Side-chain changes in a minibinder against a PBP-family protein

An arginine on a loop of the target, a PBP-family phospholipid-binding protein from Chitinophagaceae, stood out at this site: four side chains from one helix of the 85-residue starting minibinder converged on it. Every structure and binding outcome described here was computed rather than measured.

Target sequence: MSNLSRQFEPSKAIDYKVLNVNSPSFEAGHMIPIEYTCDGRNTNPPLEIEHIPHEARSLAIIMDDPDARYNPFVHWVIWNIPITKHIHEGFNHGINGINDFGRTRYEGPCPPTGIHKYYIKVYALNGILDLPPGSSKKQLEKAMSDQIIAFGELTGQYQRKNSK

Starting binder: GVAEVAAVGRKIVAVVEEVVAAQGRDDAKFNRGMAEYERLVNEFDRLRAQLTPAEQKKFDPVPKYVMLFNNSGRLPPNAEEVRRL

Modelled complex:
């Protein structure tokens, strides 16, 4: 587990549950399909979320590569998602934050060489955040720290084909 | 020194431009370019570490450039900032 991606813990005042986060498009730990990467449409993969507590009021998602050189690299930040079990591809029903490309949207895997591992982290919150659009991963983590009631993650890998 | 670190930064930009141009067109050139890129990034890190903290900070555009390329596979938008170091 990357030190940076796993150092954030929910507030000790809230005892959280485990979300089950999957994708109909790839298995956990396996290759992310090309359409969700820079080699395709560069849109978010579809997600299916189970075990959302009934008291949840919103979802937040952070996708990052914790093994990137120098610092973890953030690909997607979104919050105030209405409660749903299904996040469709190209999802825009939340407030987008800034990723490490400097964009307020999902930007998919695009390693120039090698296999990179990506973590799609999903948080169920017991409220709605008053956090401006374009806020960063760090700002989101701070804003939601006392509101997390469930957490889950889905991992995927991506390697661009060298037959390029 | 400072001049040597700046020169390596410019070489990183040049090789990334060659690699992106070769991708999907010339596998041998792409692979050689990526190997040279990794060597140059490692050399940059080693040389930069020998500078004072104030000098090191002046070269922050290079790690930013590297992170953007490593994670997008596209030409980073800050090439000119690196070239001017």
């Amino acid at each position: 587990m990357s030190n940076l991606s796993r150092q954030f813990e929910p507030s000790k005042a809230i005892d959280y549950k485990v979300l089950n986060v999957n994708s109909p498009s790839f298995e956990a730990g396996h290759m992310i399909p090309i359409e969700y990467t820079c080699d395709g449409r560069n849109t978010n993969p579809p997600l299916e979320i189970e075990h959302i507590p009934h008291e949840a009021r919103s979802l937040a998602i952070i996708m990052d590569d914790p093994d990137a050189r120098y610092n973890p690299f953030v690909h997607w930040v979104i919050w105030n998602i209405p409660i749903t079990k299904h996040i469709h591809e190209g999802f825009n029903h939340g407030i987008n934050g800034i990723n490490d490309f400097g964009r307020t949207r999902y930007e998919g895997p695009c390693p120039p060489t090698g296999i990179h591992k990506y973590y799609i982290k999903v948080y169920a919150l017991n409220g709605i955040l008053d956090l401006p659009p374009g806020s960063s991963k760090k700002q989101l983590e701070k804003a939601m720290s006392d509101q997390i009631i469930a957490f889950g993650e889905l991992t995927g890998q991506y390697q661009r084909k060298n037959s390029k | 020194g400072v001049a040597e670190v700046a020169a390596v930064g410019r070489k990183i930009v040049a090789v990334v431009e060659e690699v992106v141009a070769a991708q999907g067109r010339d596998d041998a050139k792409f692979n050689r370019g990526m190997a040279e890129y990794e060597r140059l990034v490692n050399e940059f890190d080693r040389l930069r570490a020998q500078l004072t903290p104030a000098e090191q900070k002046k070269f922050d555009p290079v790690p930013k450039y590297v992170m953007l390329f490593n994670n997008s596979g596209r030409l980073p938008p800050n090439a000119e900032e690196v070239r001017r170091l």

Each binder mutant was compared with the working design, meaning the best one so far.

The first mutant, E38W+P63F, changed a helix 2 glutamate paired with target R69 and a helix 3 proline resting on target Y70. It was predicted to destabilize the complex and was dropped. No reliable pose emerged, though losing the salt bridge was a plausible cost.

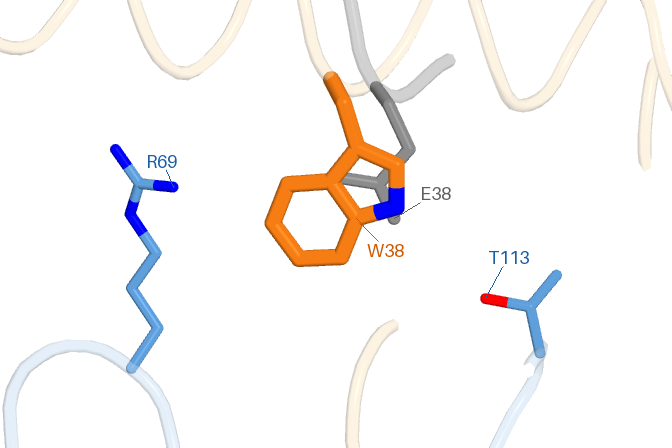
E38W is shown near target R69 and T113, with the old side chain gray, the new one orange and target residues blue. Throughout, dashed lines are the polar contacts of just the one model drawn; the text goes by what most predictions agree on, which may be fewer bonds.

R25L+F69Y altered a loop arginine with no lasting target contact and a helix 3 phenylalanine lying against target P112. The prediction was a much less stable complex. The binder could not be placed with confidence, and the original contacts did not explain so large a loss.

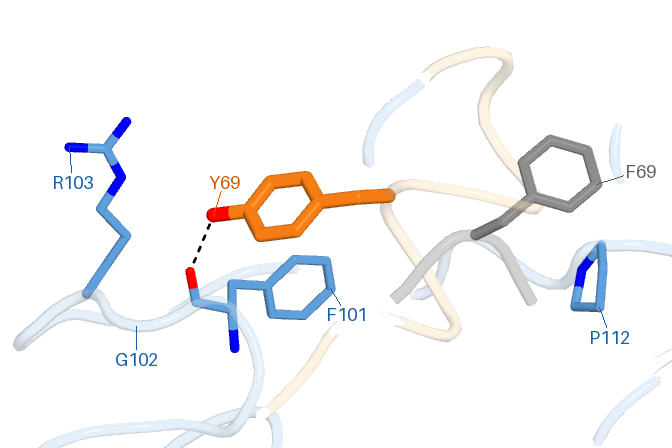
F69Y is shown with target F101, R103 and P112.

G33L+R74E replaced a helix 2 glycine without a steady partner and a loop arginine salt-bridged to target E107. Predicted stability was essentially unchanged, so the starting design stayed. Neither new residue held a contact, suggesting that this bridge was dispensable.

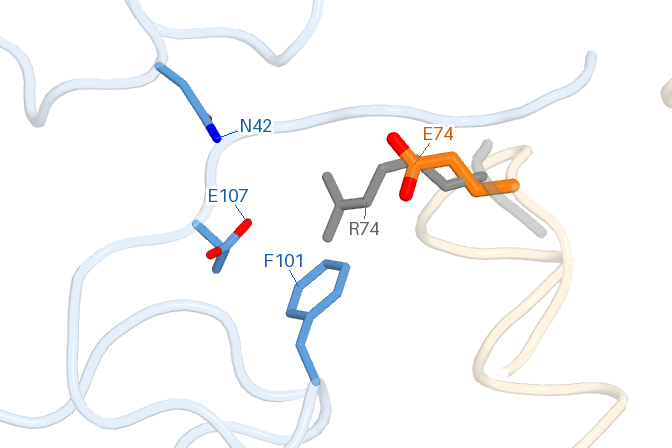
R74E is shown with target N42, F101 and E107.

In D27L+N71V, the helix 2 aspartate had only grazed target K164, while the helix 3 asparagine had leaned on target F73. This pair was predicted to destabilize the complex severely. There was no trustworthy pose, but valine is branched, nonpolar and a modest helix former, and may have fitted poorly.

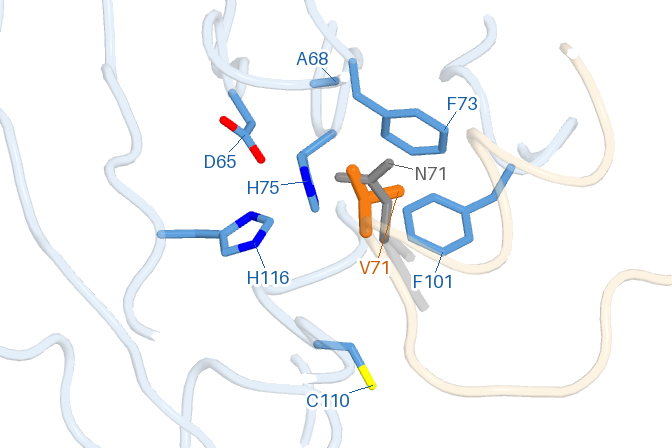
N71V is shown among target D65, F73, H75 and F101.

N70D+N71Q changed that same asparagine and its neighbor, binder N70, which lightly brushed target R69, C110, P111, P112 and H116. Strong destabilization was predicted, with no dependable pose. A charge in such enclosed surroundings may have been costly, although the two effects could not be separated.

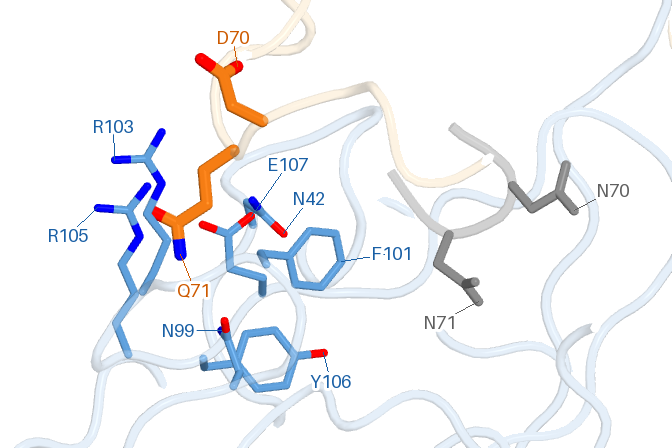
N70D+N71Q is overlaid on the earlier pose, with target F101, R103 and E107.

N70M+N71F put hydrophobic side chains at those two positions, beside the target's proline-rich loop and F73. The complex was predicted to be destabilized, and its geometry was uncertain. Perhaps the bulkier pair did not fit, or this spot needed polar groups.

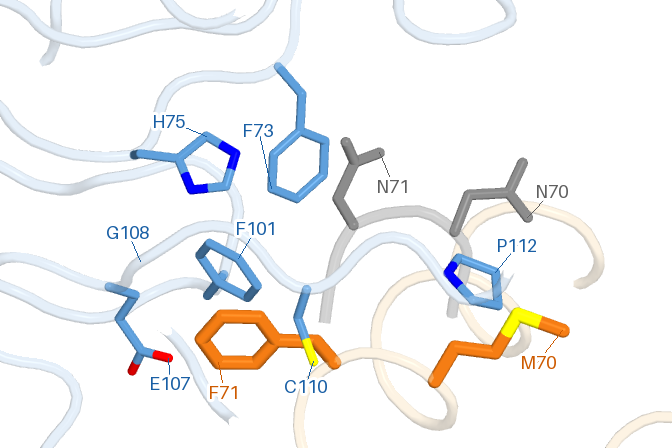
N70M+N71F is overlaid on the earlier pose, with target F73, H75, C110 and P112.

D45E+G73P involved a helix 2 aspartate that engaged target R69 and Y70, and a loop glycine whose backbone hydrogen-bonded to that of target C110. Predicted stability fell sharply, leaving no credible pose. Glutamate may have overreached its partners, while proline restricts the backbone and lacks an amide hydrogen.

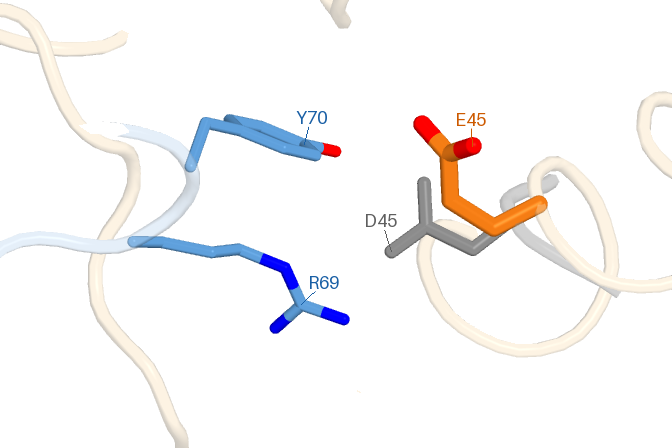
D45E is overlaid on the earlier pose beside target R69 and Y70.

M34S+S72F exchanged a helix 2 methionine lying on target P112 and T113, and a helix 3 serine against target F101. The mutations were predicted to destabilize the complex greatly. Without a reliable pose, lost methionine packing and crowding by the new ring remained guesses.

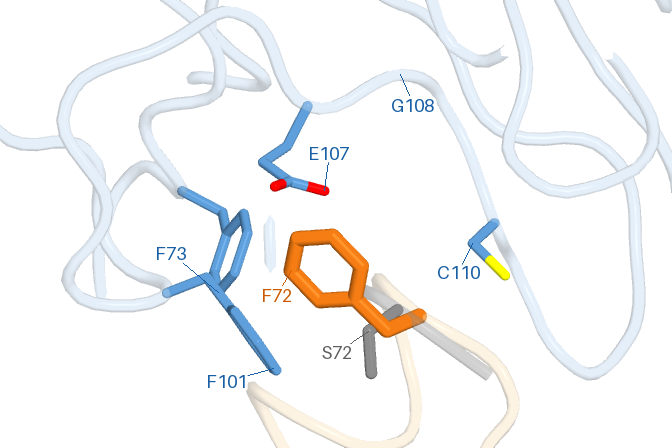
S72F is shown with target F73, F101, E107 and C110.

F69V+G73Y returned to the ring on target P112 and the glycine bonded to target C110. A far less stable complex was predicted, with no convincing placement. Valine may have been too short to reach the proline, or tyrosine too large for the loop.

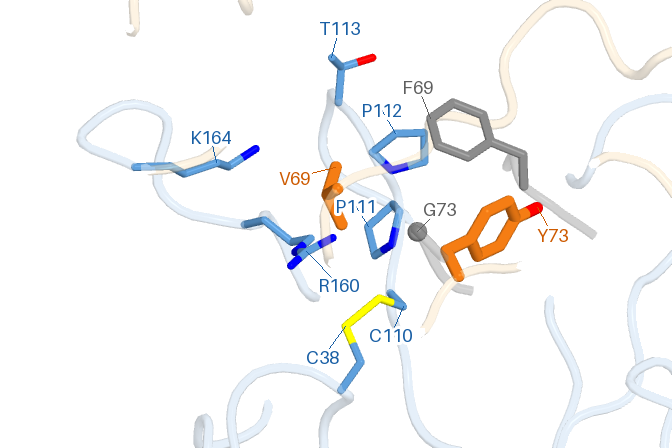
F69V+G73Y is overlaid on the earlier pose, with target C110, P111, P112 and R160.

M34F+F69W enlarged both binder side chains that covered target P112. Heavy destabilization was predicted. No new contacts could be assigned, but the space around that proline may have been too tight for larger rings.

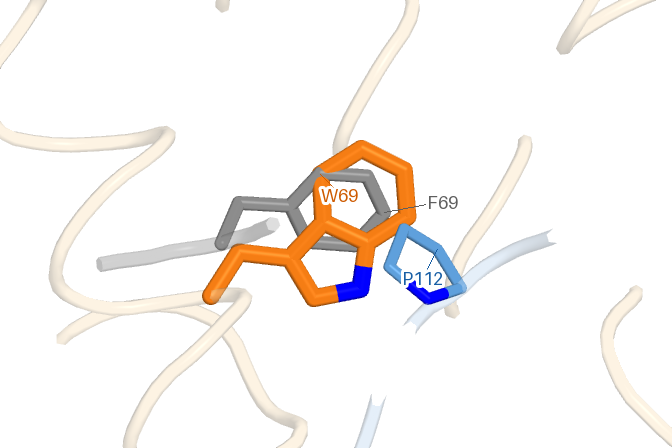
F69W is overlaid on the earlier pose beside target P112.

G24E+D45Y changed a loop glycine that skimmed target K164 and the aspartate holding target R69 and Y70. It was predicted to destabilize the complex markedly and gave no settled pose. Both mutants replacing binder D45 had fared badly, consistent with a need for a short acid, though each carried a second mutation.

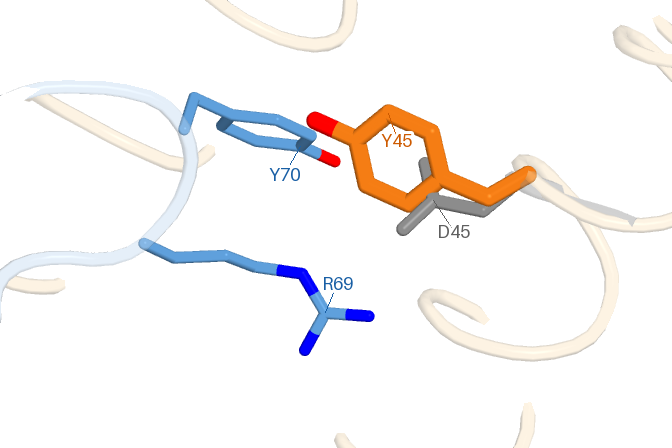
D45Y is overlaid on the earlier pose beside target R69 and Y70.

F69Y+N71Q modified the helix 3 residues touching target P112 and F73, respectively. This mutant was predicted to stabilize the complex and became the working design. Binder Y69 stayed on P112, while Q71 hydrogen-bonded to target D65 and H75 and nestled against target F73 and F101. Binder L68 also gained contact with F73. Glutamine's extra methylene probably brought its amide within reach of those polar strand residues. Both mutations had appeared in much poorer mutants, so a losing pair need not condemn each member.

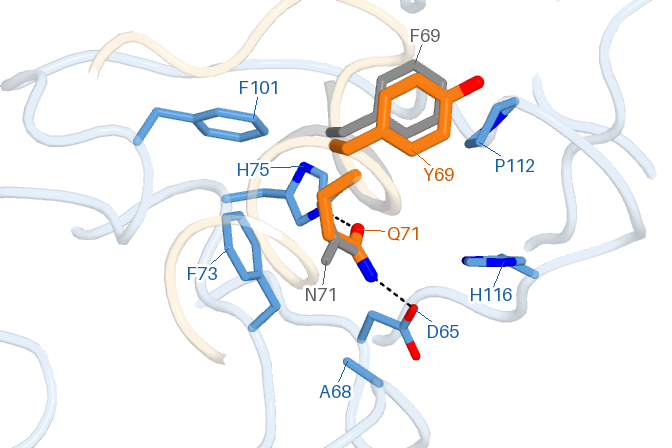
F69Y+N71Q is shown with target D65, F73, H75, F101 and P112.

N70D+R84N replaced the asparagine lightly touching target R69 and the proline-rich loop, plus a helix 4 arginine with no steady target contact. The complex was predicted to be strongly destabilized, with no reliable pose, and the mutant was discarded. N70D now featured in two large losses, strengthening the suspicion that a partly buried acid was unwelcome.

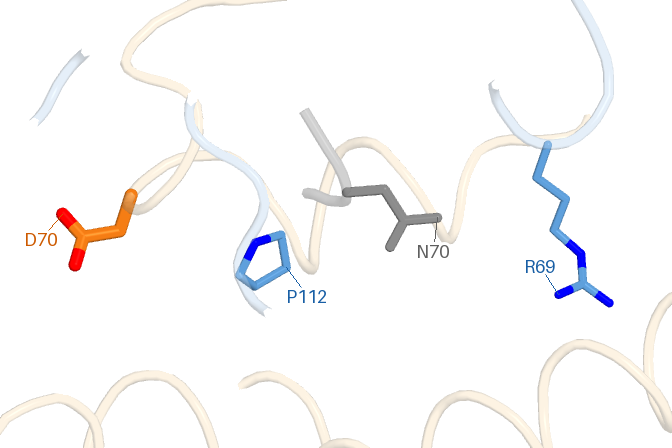
N70D is overlaid on the earlier pose with target R69 and P112.

M67Q+Y69F changed a helix 3 methionine lying against target Y70, N71 and F73, and reverted the tyrosine on target P112. Stabilization was predicted, and both mutations were carried forward. Binder Q67 kept the F73 contact and hydrogen-bonded to the backbone of target R69 and N71. Binder F69 still covered P112, and S72 gained a backbone hydrogen bond with target C110. The new amide likely satisfied loop groups that methionine could not, although the reversion may have contributed.

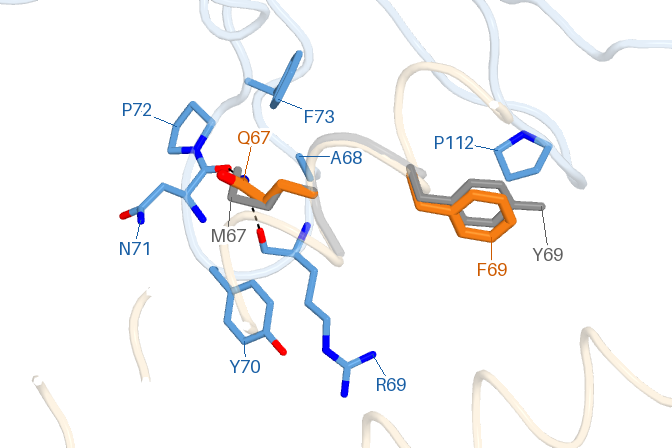
M67Q+Y69F is shown with target R69, Y70, N71, F73 and P112.

P63Q+G73A altered the proline on target Y70 and the glycine bonded to target C110. The pair was predicted to stabilize the complex and was kept. Binder Q63 remained against Y70, while A73 preserved the backbone bond and added contact with target P112. A methyl group may have filled space unsuited to proline or tyrosine, and removing binder P63 may have steadied helix 3. Neither mutation was tested alone.

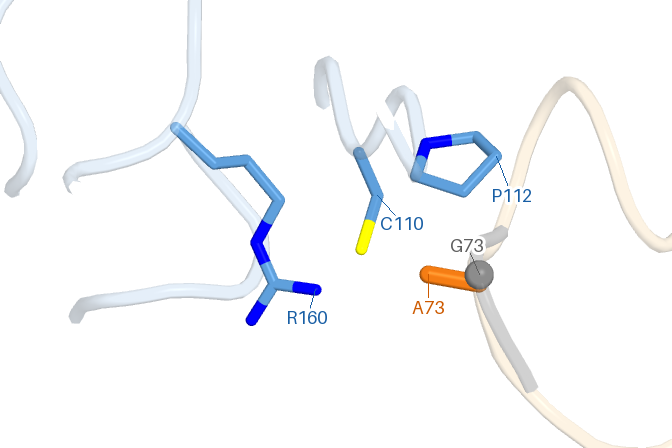
G73A is shown with target C110, P112 and R160.

This was the best design overall. It carried P63Q+M67Q+N71Q+G73A, had a confidently modelled interface, and was predicted to form a far more stable complex than the starting binder.

Final binder: GVAEVAAVGRKIVAVVEEVVAAQGRDDAKFNRGMAEYERLVNEFDRLRAQLTPAEQKKFDPVQKYVQLFNQSARLPPNAEEVRRL

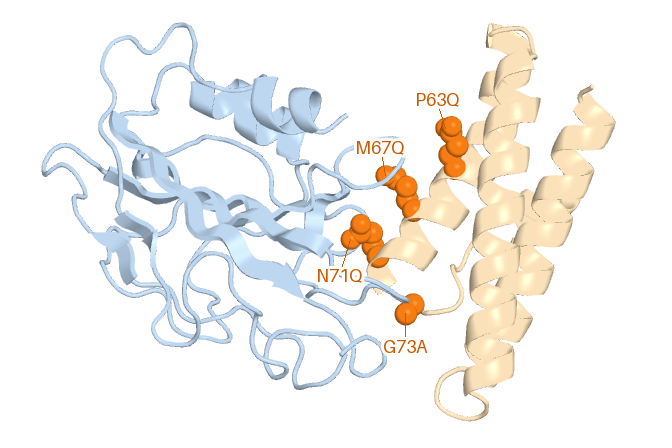
The final complex is shown with the target pale blue, the binder pale orange and side chains differing from the start as orange spheres.

For this target, the predictions favored a helix 3 that combined packing with hydrogen bonds: glutamine at binder position 71 reaching target D65 and H75, glutamine at 67 meeting the target's loop backbone, and L68 against target F73 and F101. Binder Q63 and V66 lay on target Y70, while binder E38, V41, N42 and the short acid D45 surrounded target R69. Along target C110 to T113, the favored binder had small residues at 72 and 73 making backbone bonds, with hydrophobic cover from F30, M34 and F69. The salt bridge from binder R74 appeared optional.

The predictions disfavored mutants with an acid at binder position 70, valine or phenylalanine at 71, rings at 72 or 73, replacements for E38 or D45, or substantially resized side chains at 34 and 69. Because the mutations came in pairs, each of these single-position preferences remained an inference.